The surface this nanobody has to hold is a difficult mix. One face of a helix is lined with acidic side chains, with a greasy strip and an aromatic ring running between them, and beside it lies a polar strand edge. A binder needs positive charge or hydrogen bonds for the acids, snug nonpolar contact for the strip, and small polar groups for the strand. The target is a HicB family antitoxin of a type II toxin-antitoxin system, from Candidatus Roizmanbacteria. Every structure and every verdict here was computed from modelled complexes; nothing was measured.

Target sequence: MNKGKMLSYTVMYQKAQEGGFTAFVPALSGCHTQGETFEETESNVREAIELYIESITADNKEIPNESTVLQSTIQIQYPLAI
Starting nanobody: QVQLVESGGGLVQAGGSLRLSCAASGFTISSYAMRWYRQAPGKEREWVAAIRARGGITYYADSVKGRFTISRDNAKNTVYLQMNSLKPEDTAVYYCNVRTTYYDDDYINYWGQGTQVTVSA

Predicted structure:
Amino acid sequence: MNKGKMLSYTVMYQKAQEGGFTAFVPALSGCHTQGETFEETESNVREAIELYIESITADNKEIPNESTVLQSTIQIQYPLAI
Amino acid sequence: QVQLVESGGGLVQAGGSLRLSCAASGFTISSYAMRWYRQAPGKEREWVAAIRARGGITYYADSVKGRFTISRDNAKNTVYLQMNSLKPEDTAVYYCNVRTTYYDDDYINYWGQGTQVTVSA
């Protein structure tokens, strides 16, 4: 019996210009989705991640991890000095 | 009682086409990702294709990409697998699958009985 392992991925959410939300997964190239509410978008991205991983696993490809994903917040003063 | 019933299998010559159907009952497919698997004799069951619950986005194993198309008809509660340009290597029993959420991130897998596809040279 194969025990599943827990995989963790950072998801970036953004409020869409037309309303609703978009989401993408930095560690999974091309893995993105959208939804009308944040909760819907969370549910949609979970499904998208699962199917992305299933397709990679079916092709015997290595599952990406987040070891190369880094985040920071940078502050700048505005207006910019000349 | 979740039930999946596959149909549309048969014998076909290489290069031919078949369309498989998976009729679902006991749940509405519109809320779930749906999947096709296949199993050739003496081999492990192999993932073939999936379709998301929302948005109609599809995924394929490299071995079938460009030849197979998964689709759904939520009004008929049915999932399809259009198989074109069939090869002898596609010979297998094809299964429809759904995974549902249970307590604490556990999933329950439901499988159909399968439908035989045989591709002759």
């Amino acid at each position: 019996m194969n025990k599943g392992k827990m995989l963790s991925y950072t998801v970036m959410y953004q409020k869409a210009q037309e309303g609703g939300f978009t989401a993408f997964v930095p560690a999974l190239s091309g893995c993105h989705t959208q939804g009308e509410t944040f909760e819907e978008t969370e549910s949609n991205v979970r499904e998208a991640i699962e199917l992305y991983i299933e397709s990679i696993t079916a092709d015997n490809k290595e599952i990406p991890n987040e070891s190369t994903v880094l985040q920071s917040t940078i502050q700048i003063q505005y207006p910019l000095a000349i | 009682q979740v039930q999946l019933v596959e149909s549309g299998g048969g014998l076909v010559q290489a290069g031919g086409s078949l369309r498989l159907s998976c009729a679902a009952s006991g749940f509405t497919i519109s809320s779930y990702a749906m999947r096709w698997y296949r199993q050739a004799p003496g081999k492990e069951r192999e993932w073939v294709a999936a379709i998301r619950a929302r948005g109609g986005i599809t995924y394929y194993a490299d071995s079938v990409k460009g030849r197979f198309t998964i689709s759904r008809d939520n009004a008929k509660n049915t999932v399809y697998l259009q198989m074109n340009s069939l090869k002898p290597e596609d010979t297998a029993v094809y299964y429809c699958n759904v995974r549902t959420t249970y307590y604490d991130d556990d999933y329950i897998n439901y499988w159909g009985q399968g439908t035989q596809v045989t591709v002759s040279a």

On the target, the acids are E47, E50, E54 and D59, the greasy strip centers on A48 and L51 next to Y52, and the strand offers H32 and T33. In the starting model, the binder's R35 and R99 paired with E54, R52 paired with E47, and W47 and Y59 lay along the helix. Binder residues are numbered sequentially along the chain.

### Design 1: G55D

G55 sits in CDR2 and had no lasting contact with the target. The mutation gave this position an acidic side chain. The design came out ahead in the prediction and became the incumbent. D55 only grazed the target's T33, while neighboring R52 lost its salt bridge with E47. These contacts do not explain the gain.

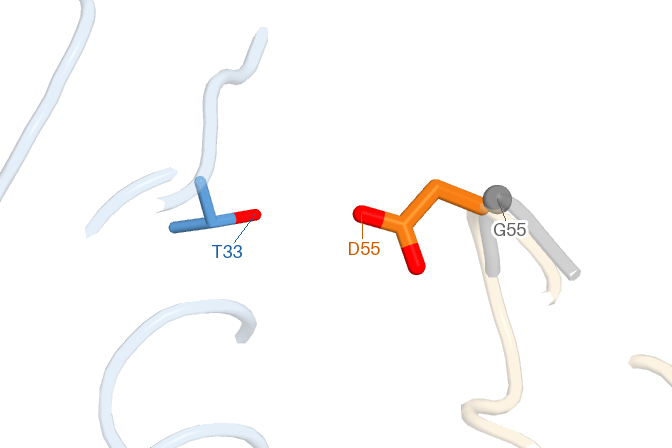
G55D in close-up, with the old side chain gray, the new one orange and target residue T33 blue. The close-ups each come from a single predicted structure, whose polar contacts are dashed; the text follows the consensus of the predictions, so the two can differ.

### Design 2: R52H + R54K

Both mutations are in CDR2. In the incumbent, R52 hydrogen-bonded to T33 and to the backbone of H32, and lay against E47, A48 and L51. R54 formed a salt bridge with E40. The pair scored below the incumbent, which stayed in place. H52 still covered E47, A48 and L51, but now bonded to the backbone of N44 instead of the strand. K54 kept the salt bridge. Losing arginine's strand bonds may be the cost, though the two changes were not separated.

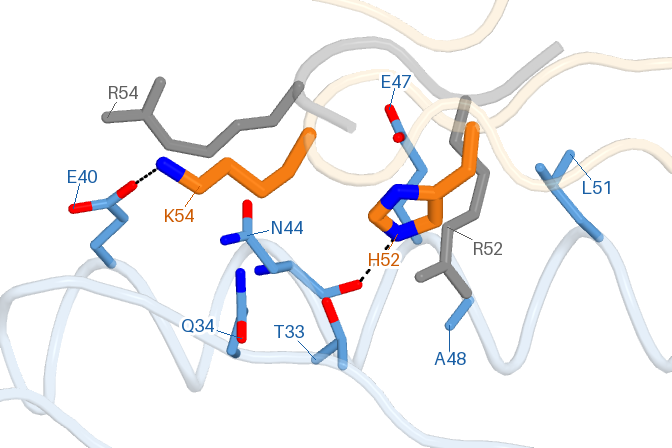
R52H and R54K in close-up, with target residues T33, Q34, E40, N44, E47, A48 and L51.

### Design 3: R52H + Y102E + Y107F

Here R52H, which replaces the same strand and helix contacts, was joined by two CDR3 mutations. Neither Y102 nor Y107 had a stable contact in the incumbent. The combination was predicted to destabilize the complex severely, and the incumbent stood. The model gave no trustworthy placement, so no new contacts can be read. One possible factor is the negative charge of E102, facing a largely acidic surface.

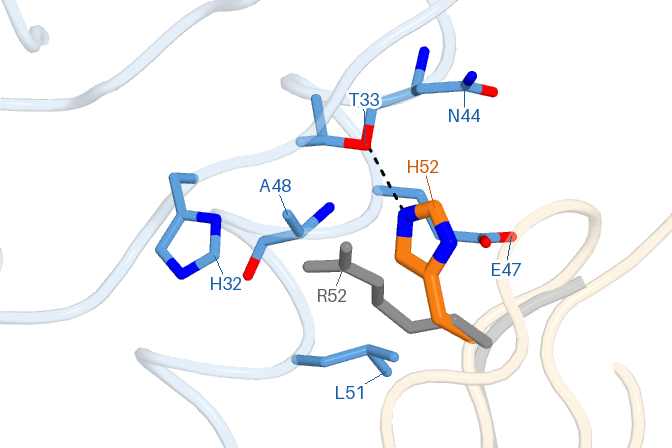
R52H in close-up, with target residues H32, T33, N44, E47, A48 and L51.

### Design 4: R52H + N109D

R52H returned, this time with N109D in CDR3, where N109 touched nothing on the target. Predicted affinity was much lower than the incumbent's, which was kept. Again the binder could not be placed reliably. N109D also adds an acid, but with no contacts to inspect, the cause remains open.

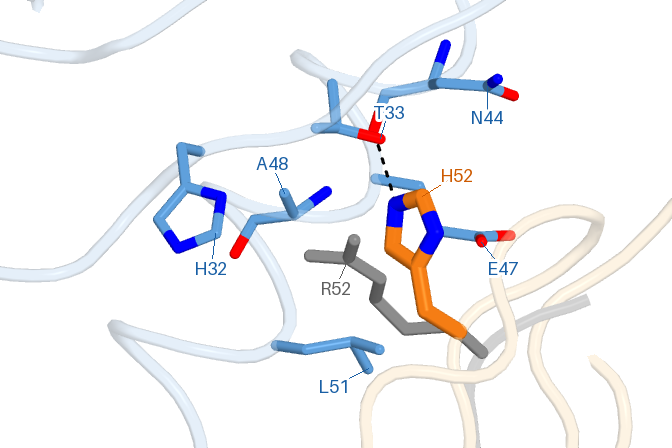
R52H in close-up, with target residues H32, T33, N44, E47, A48 and L51.

### Design 5: R52H + R54K + Y107F

This was the earlier CDR2 pair plus Y107F, which removes a hydroxyl from a CDR3 tyrosine that had no firm contact. R52 and R54 started from the contacts already described, to the strand and helix and to E40. The design fell behind the incumbent, which did not change. H52 and K54 made the same contacts as in the pair alone, and F107 merely brushed E50. The likeliest reading is the same: H52 did not replace arginine's bonds to the strand.

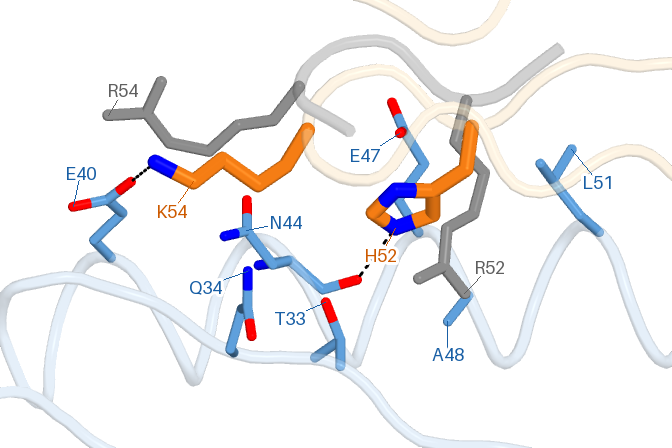
R52H and R54K in close-up, with target residues T33, Q34, E40, N44, E47, A48 and L51.

### Design 6: A33K + Y102N + D105Y

A33, in CDR1, rested against E47 and L51. Y102 and D105, in CDR3, had no steady partner. The triple mutant scored far below the incumbent, which remained, and its pose could not be trusted. Lysine's charge should suit the acids nearby, so its length may be the trouble where a small alanine had fitted. The CDR3 changes could also have contributed.

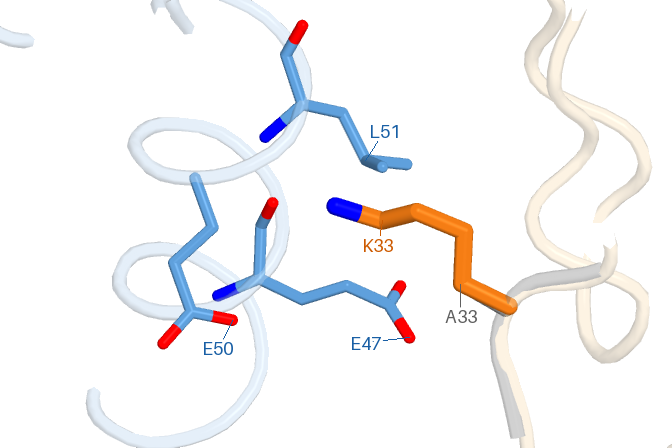
A33K laid onto the earlier design's pose, with target residues E47, E50 and L51.

### Design 7: Y59H + Y103F

Y59, at the end of CDR2, covered L51, Y52 and S55. Y103, in CDR3, touched nothing consistently. The design came out behind in the prediction, leaving the incumbent in place. H59 kept L51 and S55 but lost Y52, while F103 still had no partner. The smaller ring of histidine probably covers less of the helix than tyrosine does.

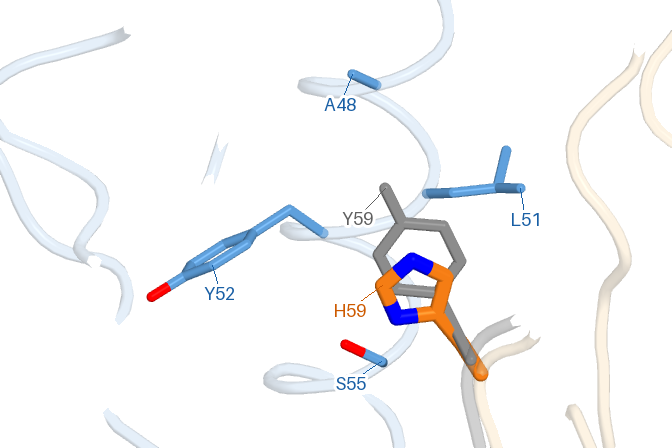
Y59H in close-up, with target residues A48, L51, Y52 and S55.

### Design 8: A53S + R54K

A53 held E47 through a backbone hydrogen bond, and R54 was paired with E40. Both are in CDR2. This pair was predicted to stabilize the complex and became the new incumbent. S53 kept the backbone bond and added a second hydrogen bond to E47, while K54 let go of E40 and only skimmed N44 and E47. Serine's hydroxyl, a polar group beside an acid, is the likelier source of the gain, but the mutations were not tested apart.

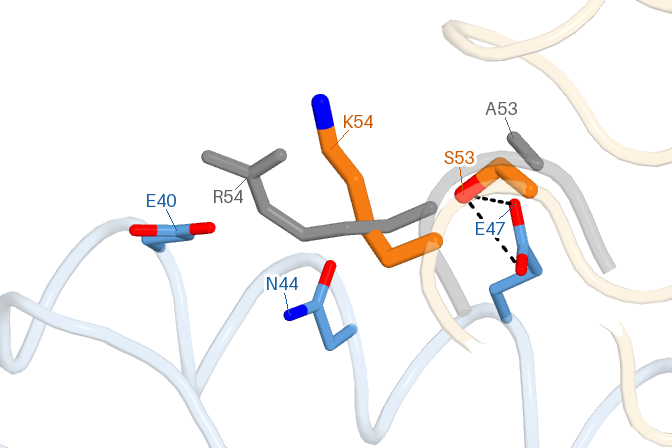
A53S and R54K in close-up, with target residues E40, N44 and E47.

### Design 9: R52H + Y107F + N109D

In the new incumbent, R52 bonded to the backbone of H32 and lay on A48 and L51. Y107 hydrogen-bonded to E50, and N109 was free of the target. With all three changed, the design moved ahead and took over as incumbent. H52 bonded to E47 and to the backbone of N44, and covered N44, E47, A48 and L51. F107 and D109 touched nothing steadily. Nearby, K54 settled on N44, D55 bonded to T33 and I57 met H32, although A33 lost a backbone bond to E47 and Y59 lost S55. Histidine's polar ring probably suits E47 here, yet R52H had failed in earlier combinations, so its value seems to depend on its surroundings.

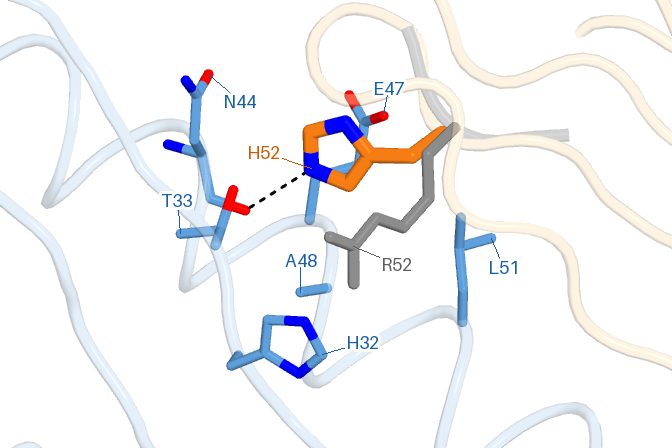
R52H in close-up, with target residues H32, T33, N44, E47, A48 and L51.

### Design 10: I51L + Y59E + D104H

I51 made only marginal contact with L51 of the target, Y59 covered L51 and Y52, and D104 in CDR3 touched nothing. Together these mutations scored far below the incumbent, which was retained. No dependable pose emerged. Glutamate has no aromatic ring to lay over L51 and Y52, a plausible reason for much of the damage.

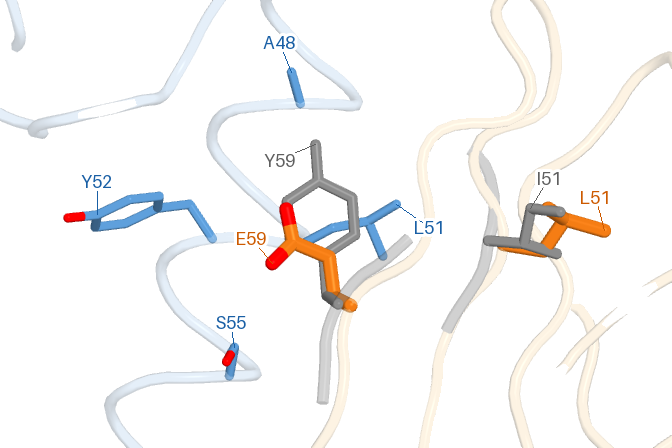
Y59E and I51L in close-up, with target residues A48, L51, Y52 and S55.

### Design 11: R35G + I57F

R35, in CDR1, lay against E54 and formed a salt bridge with it. I57, in CDR2, rested on H32. Predicted affinity dropped steeply, and the incumbent held. The model could not place this binder with confidence. Glycine has no side chain to answer E54's charge, which probably hurt, though the share due to I57F is unknown.

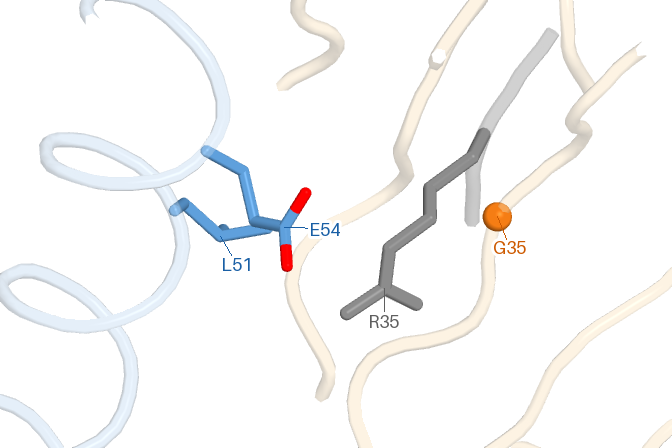
R35G in close-up, with target residues L51 and E54.

### Design 12: S53N + K54Q

S53 held E47 through both its backbone and its side chain, and K54 lay against N44. Changing both was predicted to destabilize the complex strongly, so the incumbent survived. Its binding pose was too uncertain to interpret. Asparagine is polar like serine but larger, and may not fit as well so close to E47. K54Q, which removes a positive charge, may also have mattered.

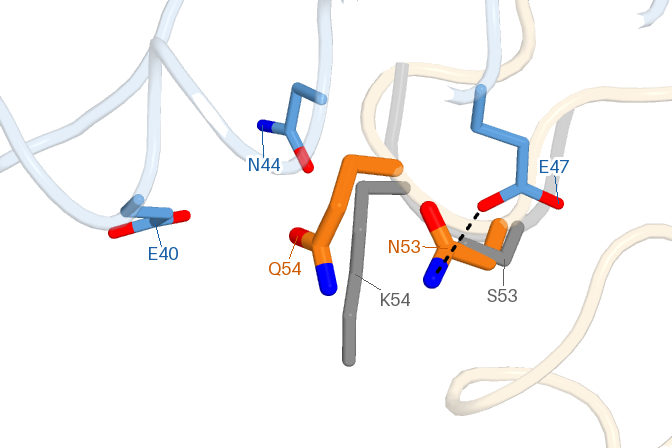
K54Q and S53N in close-up, with target residues E40, N44 and E47.

### Design 13: A33P + I57N

A33 rested on E47 and L51, and I57 on H32. The double mutant scored above the incumbent and replaced it. P33 kept both of the old contacts, while the side chain of N57 hydrogen-bonded to the backbone of H32. Swapping a greasy group for a polar one probably suits the strand edge, but proline's part cannot be separated out.

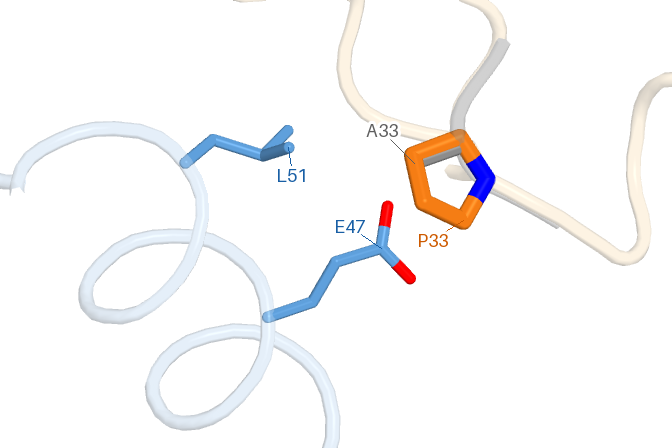
A33P in close-up, with target residues E47 and L51.

### Design 14: S53V + Y59A

S53 still bonded twice to E47, and Y59 lay over L51 and Y52. Replacing both put the design far behind the incumbent, which stayed. The predicted placement was unreliable. Valine cannot make serine's side-chain hydrogen bond and alanine has no ring, so a loss at either position could be responsible.

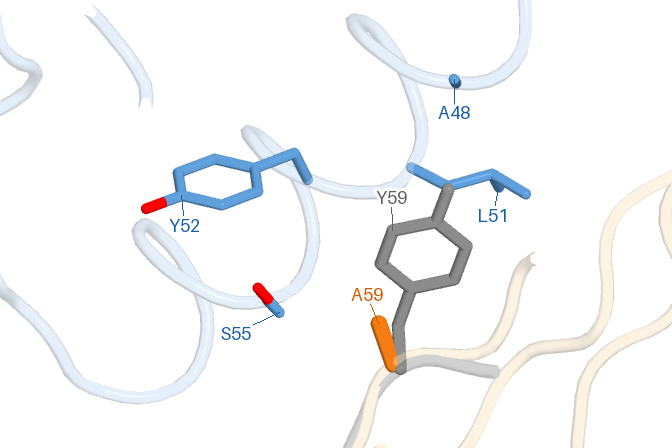
Y59A laid onto the earlier design's pose, with target residues A48, L51, Y52 and S55.

### Design 15: I51V + Y59K

I51 again touched L51 only lightly, and Y59 covered L51 and Y52. This pair was predicted to weaken the complex greatly, and the incumbent was unchanged. No credible pose was found. Lysine brings a charge that should please the acids, but not an aromatic ring, and the ring seems to be what this position needs.

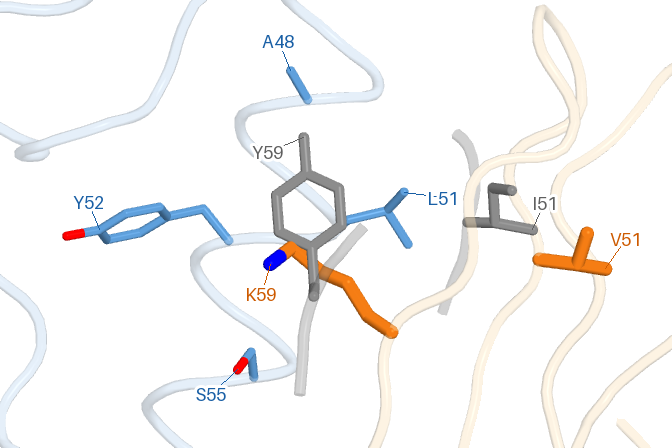
Y59K and I51V in close-up, with target residues A48, L51, Y52 and S55.

### Design 16: P33A + H52R

These mutations restored the starting residues at two positions. P33 lay on E47 and L51. H52 bonded to E47 and to the backbone of N44, and covered the helix around them. The design came out far behind, and the incumbent was kept. A33 regained a backbone bond to E47, and R52 bonded to the backbone of H32, but H52's bonds were gone, as were those of D55 to T33 and N57 to H32. That lost polar network may explain the drop, though not which reversal caused it.

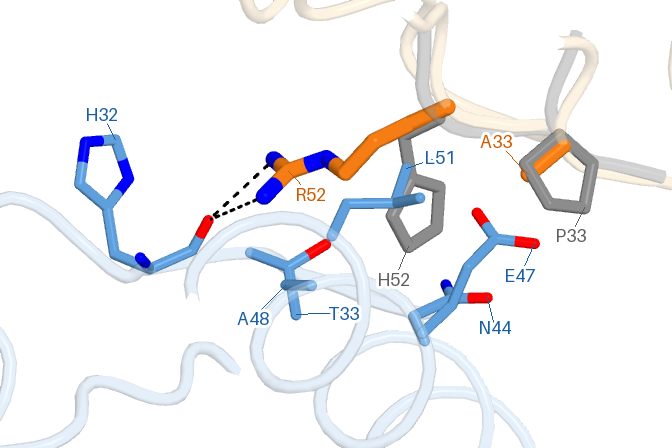
H52R and P33A in close-up, with target residues H32, T33, N44, E47, A48 and L51.

### The best design

The best design overall was the one that introduced A33P + I57N. It differs from the start by A33P, R52H, A53S, R54K, G55D, I57N, Y107F and N109D, and is predicted to bind far better than the start.

Final nanobody: QVQLVESGGGLVQAGGSLRLSCAASGFTISSYPMRWYRQAPGKEREWVAAIHSKDGNTYYADSVKGRFTISRDNAKNTVYLQMNSLKPEDTAVYYCNVRTTYYDDDFIDYWGQGTQVTVSA

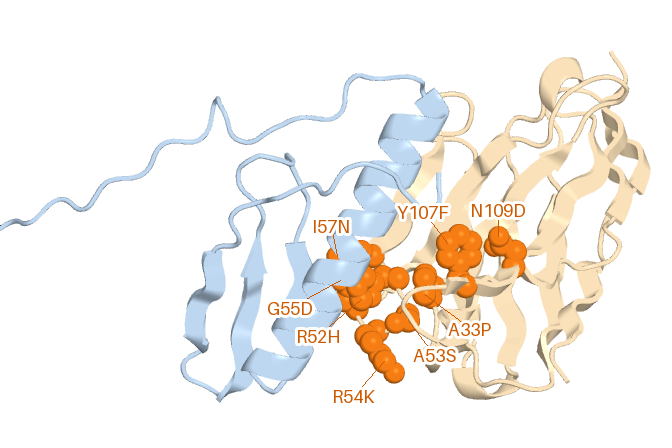
The whole final complex, target pale blue and binder pale orange, with the side chains that differ from the start as orange spheres.

### What this target wants from a binder

The predictions favor a CDR2 that does most of the work, braced by CDR1 and the framework. Position 59 gives the most consistent lesson: keep tyrosine over L51 and Y52. Histidine, glutamate, alanine and lysine all did worse there, each alongside another mutation. Position 53 favors serine, small and able to bond to E47; asparagine and valine both came with large losses. Position 52 favors histidine, but only once its neighbors had changed. Position 33 favors something compact, alanine or better proline, over a long lysine.

Toward the strand, small polar side chains at 55 and 57 are favored, to reach T33 and H32. R35 is worth keeping opposite E54, and lysine at 54 looks safer than glutamine, though each rests on one paired test. W47 and D62 were never varied, and they still held E54 and K61 in the final model. What to avoid is losing the ring at 59, putting bulk at 53, or judging a mutation at 52 apart from its surroundings.